An arginine sits on a loop near the middle of this site, with a glutamate right beside it and mostly greasy residues around the pair. So a binder here has two jobs at once: satisfy the charges and cover the grease. The target is a DUF2987 domain-containing protein from Betaproteobacteria, and the binder is a 68-residue minibinder built from three helices.

Target sequence: MRISIYSIFWFIGLLSFSPAHAKFELQGTKAVIAQLDQGSEVQIGTVNFQLHSQGKHEFTLELDHTKFTDFFLSMREFKCLAGETEVSCHVPYPYKSPNIVSAEDYAWLEHRLLFMFKRPSEFGAKLWNGIYFKFAIEGDTLVGVPQAVDLNKIGAPPVDLNEPPYPDQDRHDTNIEQRLVKALVIR

Starting binder: MSAKEIEELRKELHVLLKKQIKHMKKHGKLSPKLHVQIQEVSDKYPEELRVVTFLDIMKELGPEEDKE

The predicted pose of the binder on its target:
Amino acid sequence: MRISIYSIFWFIGLLSFSPAHAKFELQGTKAVIAQLDQGSEVQIGTVNFQLHSQGKHEFTLELDHTKFTDFFLSMREFKCLAGETEVSCHVPYPYKSPNIVSAEDYAWLEHRLLFMFKRPSEFGAKLWNGIYFKFAIEGDTLVGVPQAVDLNKIGAPPVDLNEPPYPDQDRHDTNIEQRLVKALVIR
Amino acid sequence: MSAKEIEELRKELHVLLKKQIKHMKKHGKLSPKLHVQIQEVSDKYPEELRVVTFLDIMKELGPEEDKE
Repeated sequence: MRISIYSIFWFIGLLSFSPAHAKFELQGTKAVIAQLDQGSEVQIGTVNFQLHSQGKHEFTLELDHTKFTDFFLSMREFKCLAGETEVSCHVPYPYKSPNIVSAEDYAWLEHRLLFMFKRPSEFGAKLWNGIYFKFAIEGDTLVGVPQAVDLNKIGAPPVDLNEPPYPDQDRHDTNIEQRLVKALVIR
Repeated sequence: MSAKEIEELRKELHVLLKKQIKHMKKHGKLSPKLHVQIQEVSDKYPEELRVVTFLDIMKELGPEEDKE
């Protein structure tokens, strides 16, 4: 008499797969959260997504400057999160660029969230200490993992303003263990 | 703003940033006076050029990473 029980349980199991399609929705206002070393989180802003055209979504990023505690070299644009061993500063993207993303391509949002890091005691900029957060969907959340970039590349206008300057070959591993900002999370 | 005015502001910003780097190396913290001066000059600078100008000046000043 074991066969009929397994048949019912199998059918119920199939009906419960609906949550497995959970994906990040490119709609509405979401928190932008920095996950820091030692397990703390800071909501550093919001991003709003809305449908622009088929498969493409417009985004609007707004950083909460009250969450940043310092300025790199007193420049208002370069707002910083400070930790015990590292300071991580937002680097605003300086050129006209699209505010468009898709489920397969978050590049322009990623370029709005460039950072650079330094030790608290260092003062001069090391433009090769750039950080690019590469987003991937994890359930209903975007998780950006840090990659190393050379900020010299955005020191001059790009030839094509519609071509993101940091493709895969220009992004490299960074020592995540040493980074203050372990991830950016959008949920 | 004219190209000449922008160039004069850039030169002023370069001098102030260099002084602030020197102050940080000597005292371990930013000068409050230079902080105000840098922000006043930066606020006059065309907004769309501020980030690029800062990156360019930092490239000119070079990393102050004391090596040995």

Structures and outcomes alike are computed here, not measured, so experiments could tell a different story.

In the starting model, the binder's D43 forms a salt bridge with the target's R76, and Q39 hydrogen-bonds to it. R50 pairs with the target's E77. Helix 3 carries the greasy face: V51, F54, L55 and M58. Helices 1 and 2 bring Q20, H35 and I38 to the target's S74. That is our first template, and each step is compared with the template of the moment.

## Step 1: positions 13, 38 and 59

The substitutions are L to E at position 13 in helix 1, I to T at position 38 in helix 2, and K to E at position 59 in helix 3. If we apply them together, binding is predicted to stay about flat, so the template stays. E13 loses most of L13's packing on the target's M75, while T38 still packs on S74. E59 packs on G155, where K59 had only slight contact with L127 and N152. Perhaps these small losses and gains offset one another.

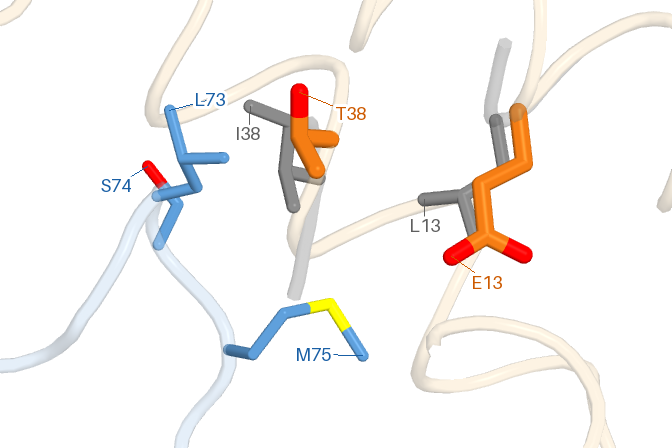
Close-up of L to E at position 13 and I to T at position 38, with the old side chains gray, the new ones orange, and the target's L73, S74 and M75 blue. Only one of the repeated predictions is pictured each time, with dashes for its possible hydrogen bonds; some don't hold up in repeat predictions, and the text doesn't count them.

## Step 2: positions 20, 54 and 58

Now Q to Y at position 20 in helix 1, with F to A at position 54 and M to P at position 58, both in helix 3. Against the target, this form is predicted to perform far worse than the template, which we keep. In the template, F54 packs on the target's F72, L73, M75 and F78, M58 covers L73 and A125, and Q20 hydrogen-bonds to S74. The variant gives no placement we can trust, so its new contacts can't be read. One likely factor is size: alanine is far too small to fill phenylalanine's space.

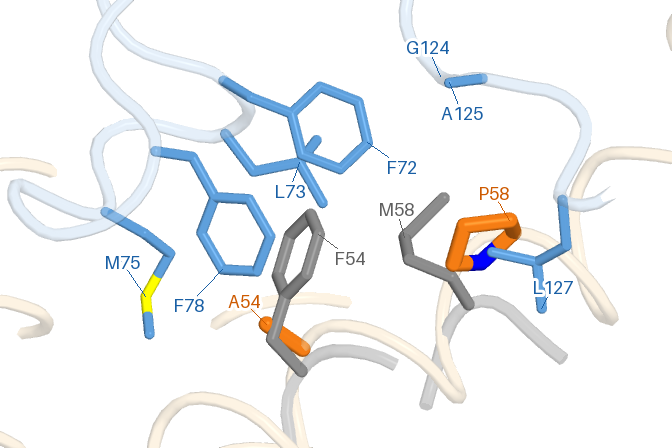
Close-up of F to A at position 54 and M to P at position 58, near the target's F72, L73, M75, F78, G124, A125 and L127.

## Step 3: positions 51 and 64

Two substitutions in helix 3: V to L at position 51 and E to P at position 64. It is binding to the target that we assess, and the variant is predicted to bind far less strongly than the template, which stands. V51 packs on the target's E77, F78, P92 and P94; E64 makes only slight contact with G124. Again the variant has no reliable pose. Proline tends to disrupt helices, which may contribute, but the pair can't be separated here.

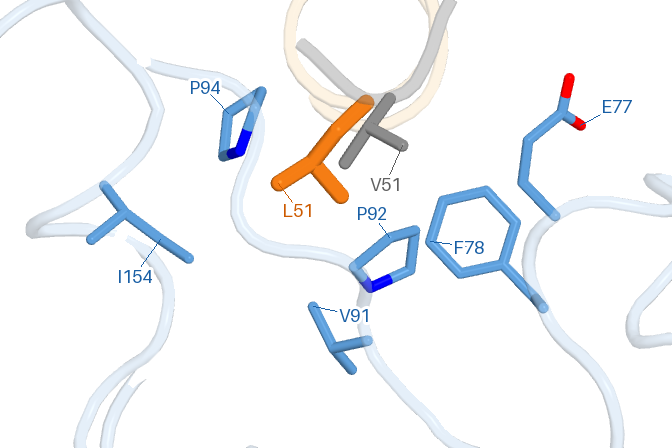
Close-up of V to L at position 51, near the target's E77, F78, V91, P92, P94 and I154.

## Step 4: positions 51 and 55

Position 51 again, this time V to T, together with L to S at position 55, one helical turn further along. If we make this pair of substitutions, binding is predicted to go down by a large margin, and the template holds. Before the change, V51 covers E77, F78, P92 and P94 on the target, and L55 packs on I154. Afterwards, the model offers no dependable pose. Both new side chains are more polar, a plausible mismatch for these largely greasy neighbours.

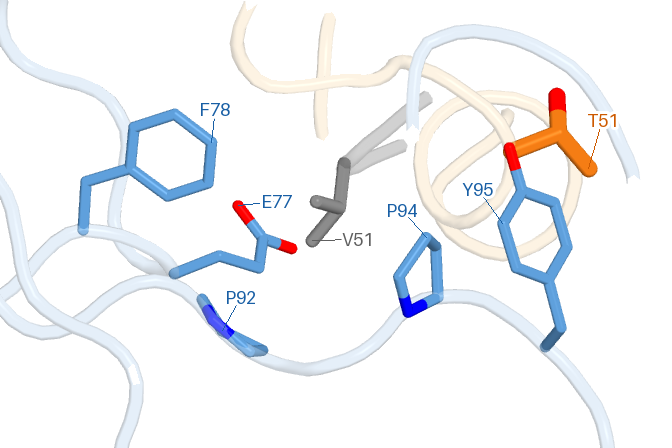
Close-up of V to T at position 51, with the variant laid onto the earlier design's pose, near the target's E77, F78, P92, P94 and Y95.

## Step 5: positions 51, 54 and 59

Helix 3 once more: V to F at position 51, F to M at position 54, and K to P at position 59. Against the target, this form is predicted to perform far worse than the template, so nothing is carried forward. And yet F51 keeps every contact V51 had and adds the target's V91. M54 keeps M75 and F78 but loses F72 and L73, and M58 also leaves L73. P59 packs on L127, and D66 gains a salt bridge with K126. The thinner cover over L73 may matter, though the contacts alone don't account for so large a drop.

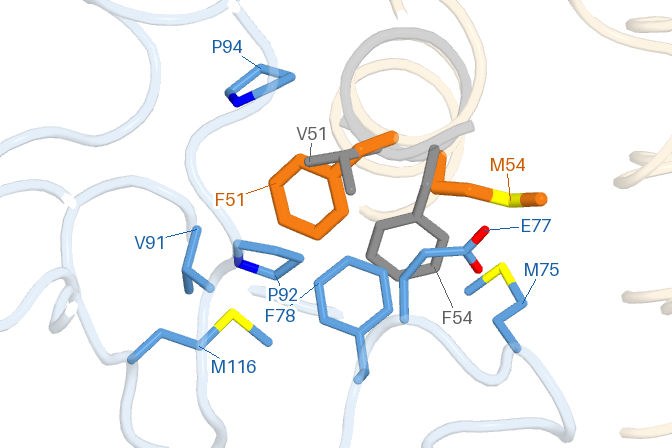
Close-up of V to F at position 51 and F to M at position 54, near the target's M75, E77, F78, V91, P92, P94 and M116.

## Step 6: positions 55 and 67

Here we have L to F at position 55 and K to L at position 67, near the end of the chain. It is binding to the target that we assess, and the variant is predicted to bind more strongly than the template. It becomes the new template. L55 packs only on the target's I154; F55 keeps that contact and adds F78 and L127. Position 67 has no steady contact before or after. The larger aromatic side chain is the likelier source of the gain, though the two substitutions aren't tested apart.

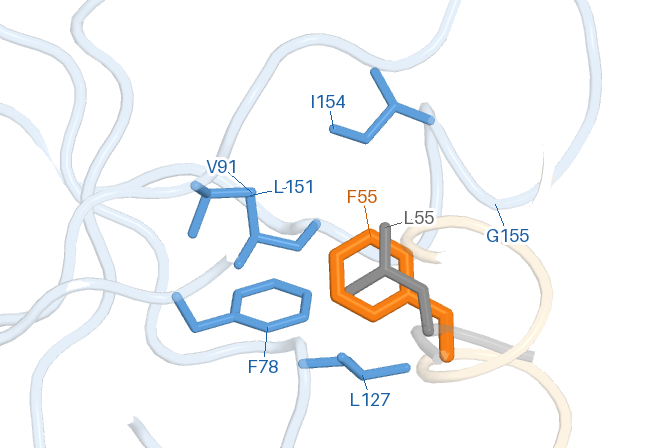
Close-up of L to F at position 55, near the target's F78, V91, L127, L151, I154 and G155.

## Step 7: positions 51, 55 and 58

On the new template, the substitutions are V to L at position 51, F to I at position 55, and M to D at position 58. If we put all three in, binding is predicted to go down sharply, and the template stays. The residues replaced are V51 on E77, F78, P92 and P94, F55 on F78, L127 and I154, and M58 on L73 and A125. No trustworthy pose replaces them. The negative charge of D58 probably sits badly where M58 had met greasy side chains.

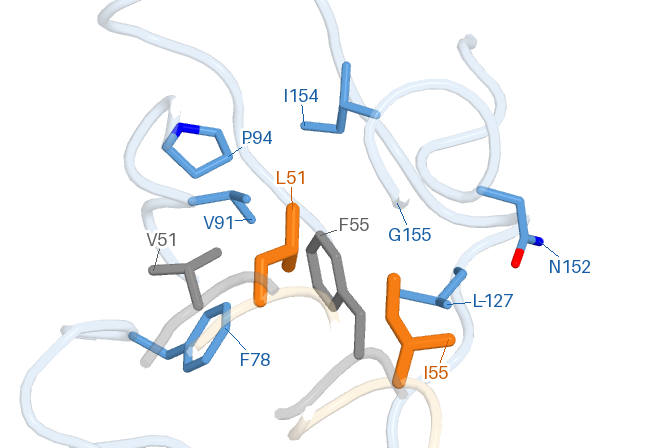
Close-up of V to L at position 51 and F to I at position 55, near the target's F78, V91, P94, L127, N152, I154 and G155.

## Step 8: positions 48, 54 and 59

Next come E to D at position 48, F to Y at position 54, and K to N at position 59, all in helix 3. Against the target, this form is predicted to perform worse than the template, which we keep. Y54 holds M75 and F78 but gives up F72 and L73. M58 shifts from L73 to F72. N59 keeps the hydrogen bond to the target's N152 and loses the packing on L127. D48, like E48, only brushes P94. The lost greasy contact may explain the decline.

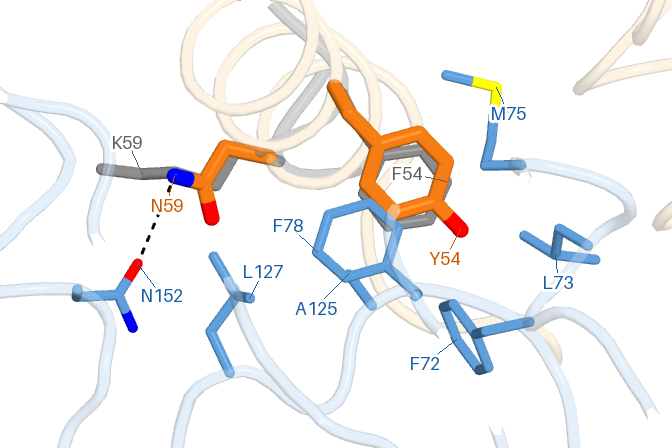
Close-up of F to Y at position 54 and K to N at position 59, near the target's F72, L73, M75, F78, A125, L127 and N152.

## Step 9: positions 25, 35 and 38

We move to K to V at position 25 in helix 1, with H to S at position 35 and I to N at position 38 in helix 2. It is binding to the target that we assess, and the variant is predicted to bind far less strongly than the template, which remains. S35 keeps H35's hydrogen bond to the target's S74 but not its packing. N38 trades packing on S74 for a hydrogen bond to the backbone of L73. Q20 loses its own hydrogen bond to S74, and V25 loses a slight contact with F123. The weakened grip around S74 is a reasonable suspect.

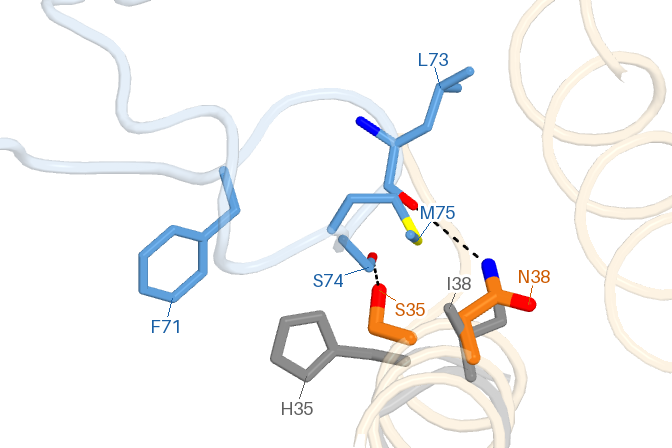
Close-up of H to S at position 35 and I to N at position 38, near the target's F71, L73, S74 and M75.

## Step 10: positions 39, 43 and 55

This step takes Q to E at position 39 and D to N at position 43, both in helix 2, plus F to K at position 55 in helix 3. If we apply them, binding is predicted to go down by a large margin, and the template is unchanged. Q39 and D43 both engage the target's R76, and F55 packs on F78, L127 and I154. The variant's pose is too uncertain to read. A charged lysine in place of F55 is probably a poor match for that greasy patch, and N43 can't keep the salt bridge.

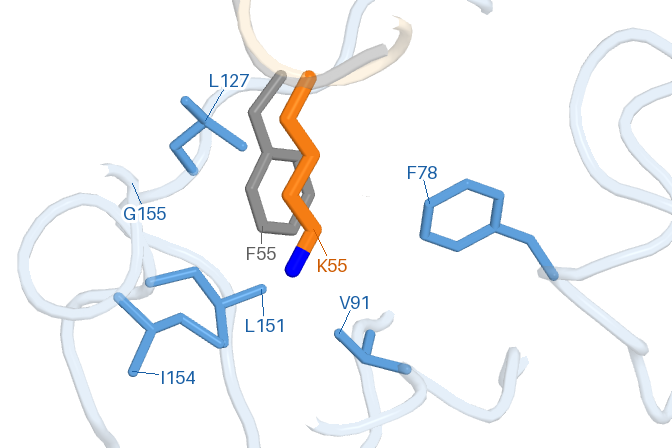
Close-up of F to K at position 55, with the variant laid onto the earlier design's pose, near the target's F78, V91, L127, L151, I154 and G155.

## Step 11: positions 30, 42 and 59

Now L to I at position 30 in a loop, S to N at position 42 in helix 2, and K to Y at position 59 in helix 3. Against the target, this form is predicted to perform far worse than the template, which we keep. N42 still packs on the target's M75 and even gains a hydrogen bond to E77. But I30 loses L73, and Y59 loses both its packing on L127 and its hydrogen bond to N152. Those losses may outweigh the one new bond.

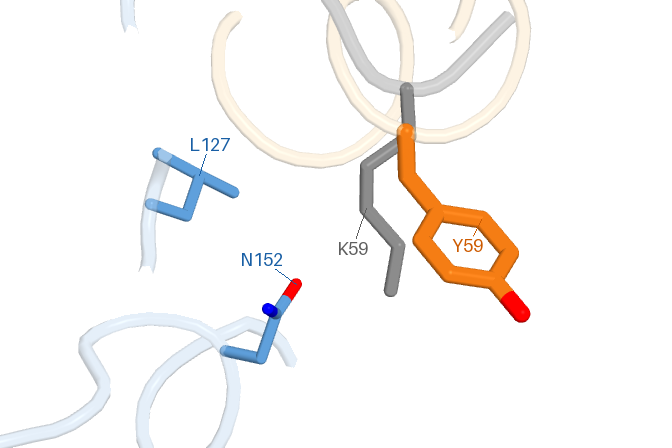
Close-up of K to Y at position 59, near the target's L127 and N152.

## Step 12: positions 20 and 64

The pair is Q to V at position 20 in helix 1 and E to L at position 64 in helix 3. It is binding to the target that we assess, and the variant is predicted to bind far less strongly than the template, which stands. V20 packs on the target's L73 but can't make Q20's side-chain hydrogen bond to S74. L64 has no steady contact, where E64 had packed on F123. Losing that polar partner for S74 may be part of the story.

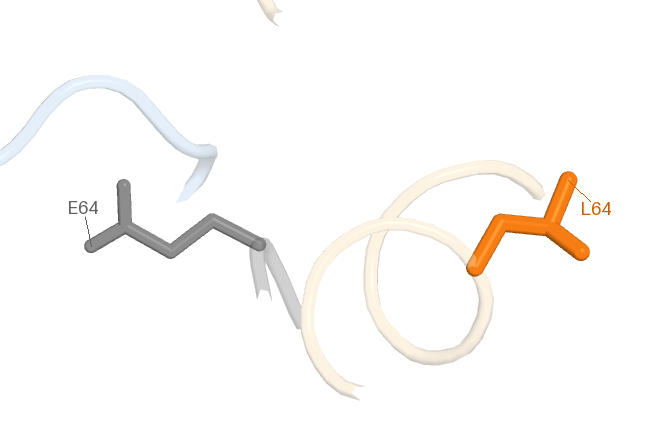
Close-up of E to L at position 64, with the old binder laid onto the new pose and no target residue close enough to be drawn.

## Step 13: positions 38 and 54

Two familiar positions: I to S at 38 and F to M at 54. If we make both substitutions, binding is predicted to go down, and the template stays. S38 barely reaches the target's S74. M54 keeps L73, M75 and F78 but misses F72. Helix 1 picks up contacts, with L17 on L73 and F123 and Q20 on F123, while I21 leaves L73. Smaller or less aromatic side chains at the two changed positions may cost more than helix 1 recovers.

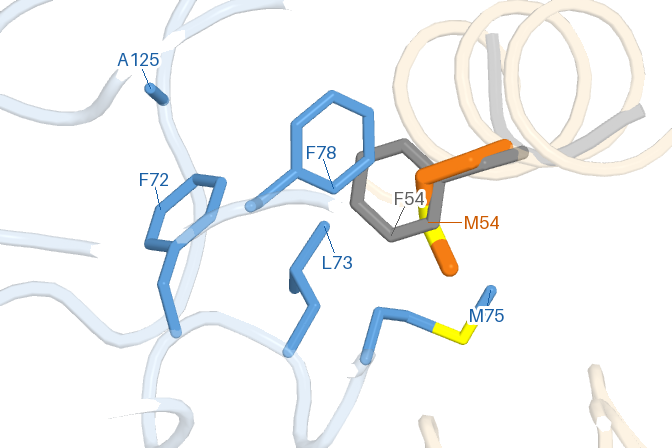
Close-up of F to M at position 54, near the target's F72, L73, M75, F78 and A125.

## Step 14: positions 50, 60 and 62

In helix 3, we take R to H at position 50, E to D at position 60, and G to A at position 62. Against the target, this form is predicted to perform better than the template, and it becomes the new one. H50 keeps packing and a hydrogen bond to the target's E77 but gives up the salt bridge. A62 packs on A125 and K126, where G62 had no steady contact; D60 has none, like E60. I21 gains G124 and A125, while F54 loses L73. The small new side chain at 62 may help, but the three come as a set.

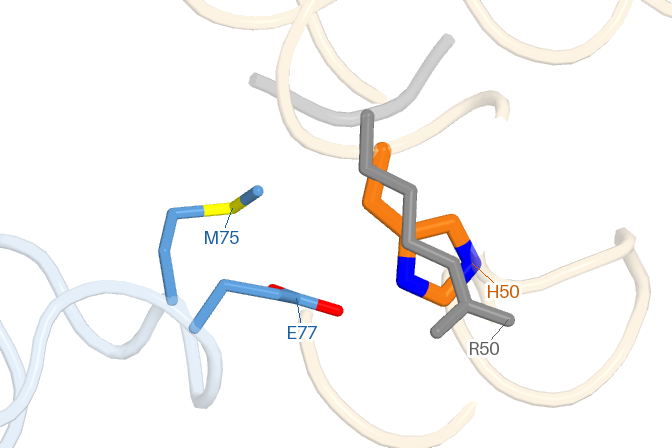
Close-up of R to H at position 50, near the target's M75 and E77.

## Step 15: positions 45, 50 and 63

The substitutions are Y to L at position 45 in a loop, H back to R at position 50, and P to K at position 63 in helix 3. It is binding to the target that we assess, and the variant is predicted to bind more strongly than the template, so all three are carried forward. R50 recovers the salt bridge with the target's E77. S42 packs on M75 again, and F54 returns to L73. Neither position 45 nor 63 has steady target contact before or after. Restored opposite charges are a plausible reason, though not an isolated one.

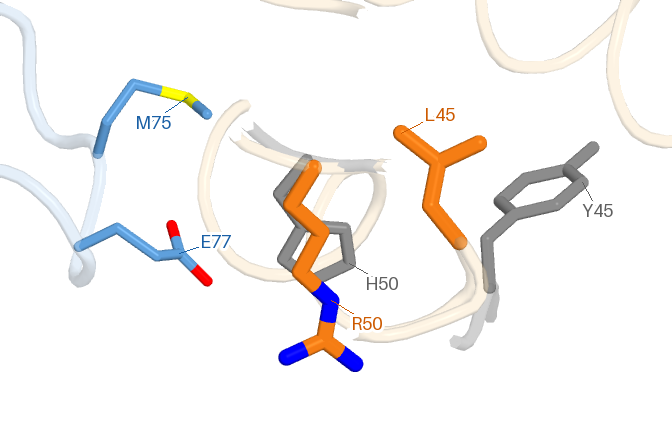
Close-up of Y to L at position 45 and H to R at position 50, near the target's M75 and E77.

## Step 16: positions 25, 38 and 62

Here the changes are K to Y at position 25, I to S at position 38, and A to W at position 62. If we apply them, binding is predicted to go down by a large margin, and the template holds. Y25 gains packing on the target's F123, but S38 barely meets S74. W62 packs on W128 and gives up A125 and K126. Elsewhere, Q20 leaves L73, I21 leaves A125, and F55 leaves P94. Tryptophan's bulk may be too much for the place alanine occupies.

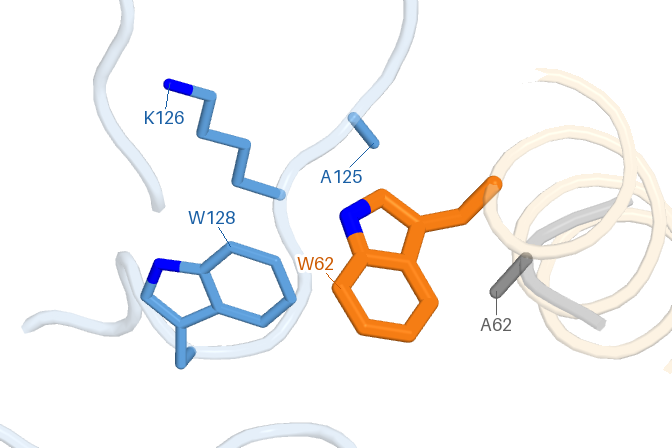
Close-up of A to W at position 62, near the target's A125, K126 and W128.

## What this target asks for

The best design overall is the template from step 15, predicted to bind far better than the starting binder.

Final binder: MSAKEIEELRKELHVLLKKQIKHMKKHGKLSPKLHVQIQEVSDKLPEELRVVTFFDIMKDLAKEEDLE

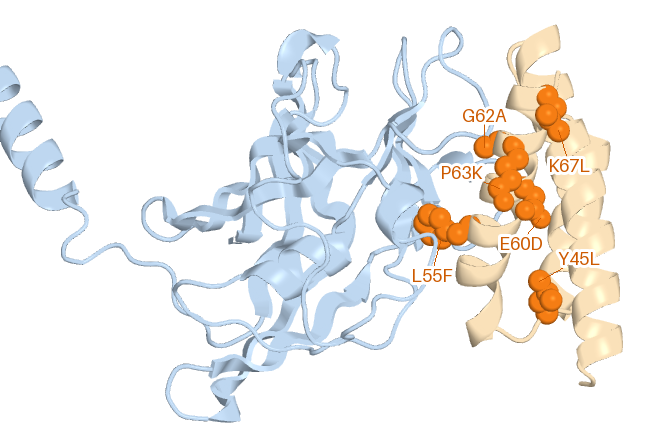
The whole final complex, with the target pale blue, the binder pale orange, and the side chains that differ from the start shown as orange spheres.

So what do the predictions favor? First, a greasy face on helix 3. Phenylalanine at 55 covers the target's F78, V91, P94, L127 and I154, and sets that put isoleucine or lysine there fall far behind. Keep phenylalanine at 54: alanine, methionine and tyrosine all appear in weaker sets. Keep valine at 51 too, since leucine, threonine and phenylalanine fare no better, and keep methionine at 58 over L73 and A125.

Second, matched charges. D43 and Q39 serve the target's R76, R50 serves E77, and D66 reaches K126 in the final model. Histidine at 50 is tolerated within a winning set, but the return to arginine comes with a further gain.

Third, a snug fit around S74: glutamine at 20 and histidine at 35 for hydrogen bonds, and isoleucine at 38 for packing. Threonine at 38 sits in a set that breaks even, while serine and asparagine sit in losing ones. At 62, a small alanine looks better suited than tryptophan.

What to avoid is polar or charged side chains in the greasy patch, and probably proline within helix 3. Most of these substitutions travel in company, so treat each lesson as a strong hint, not an isolated proof.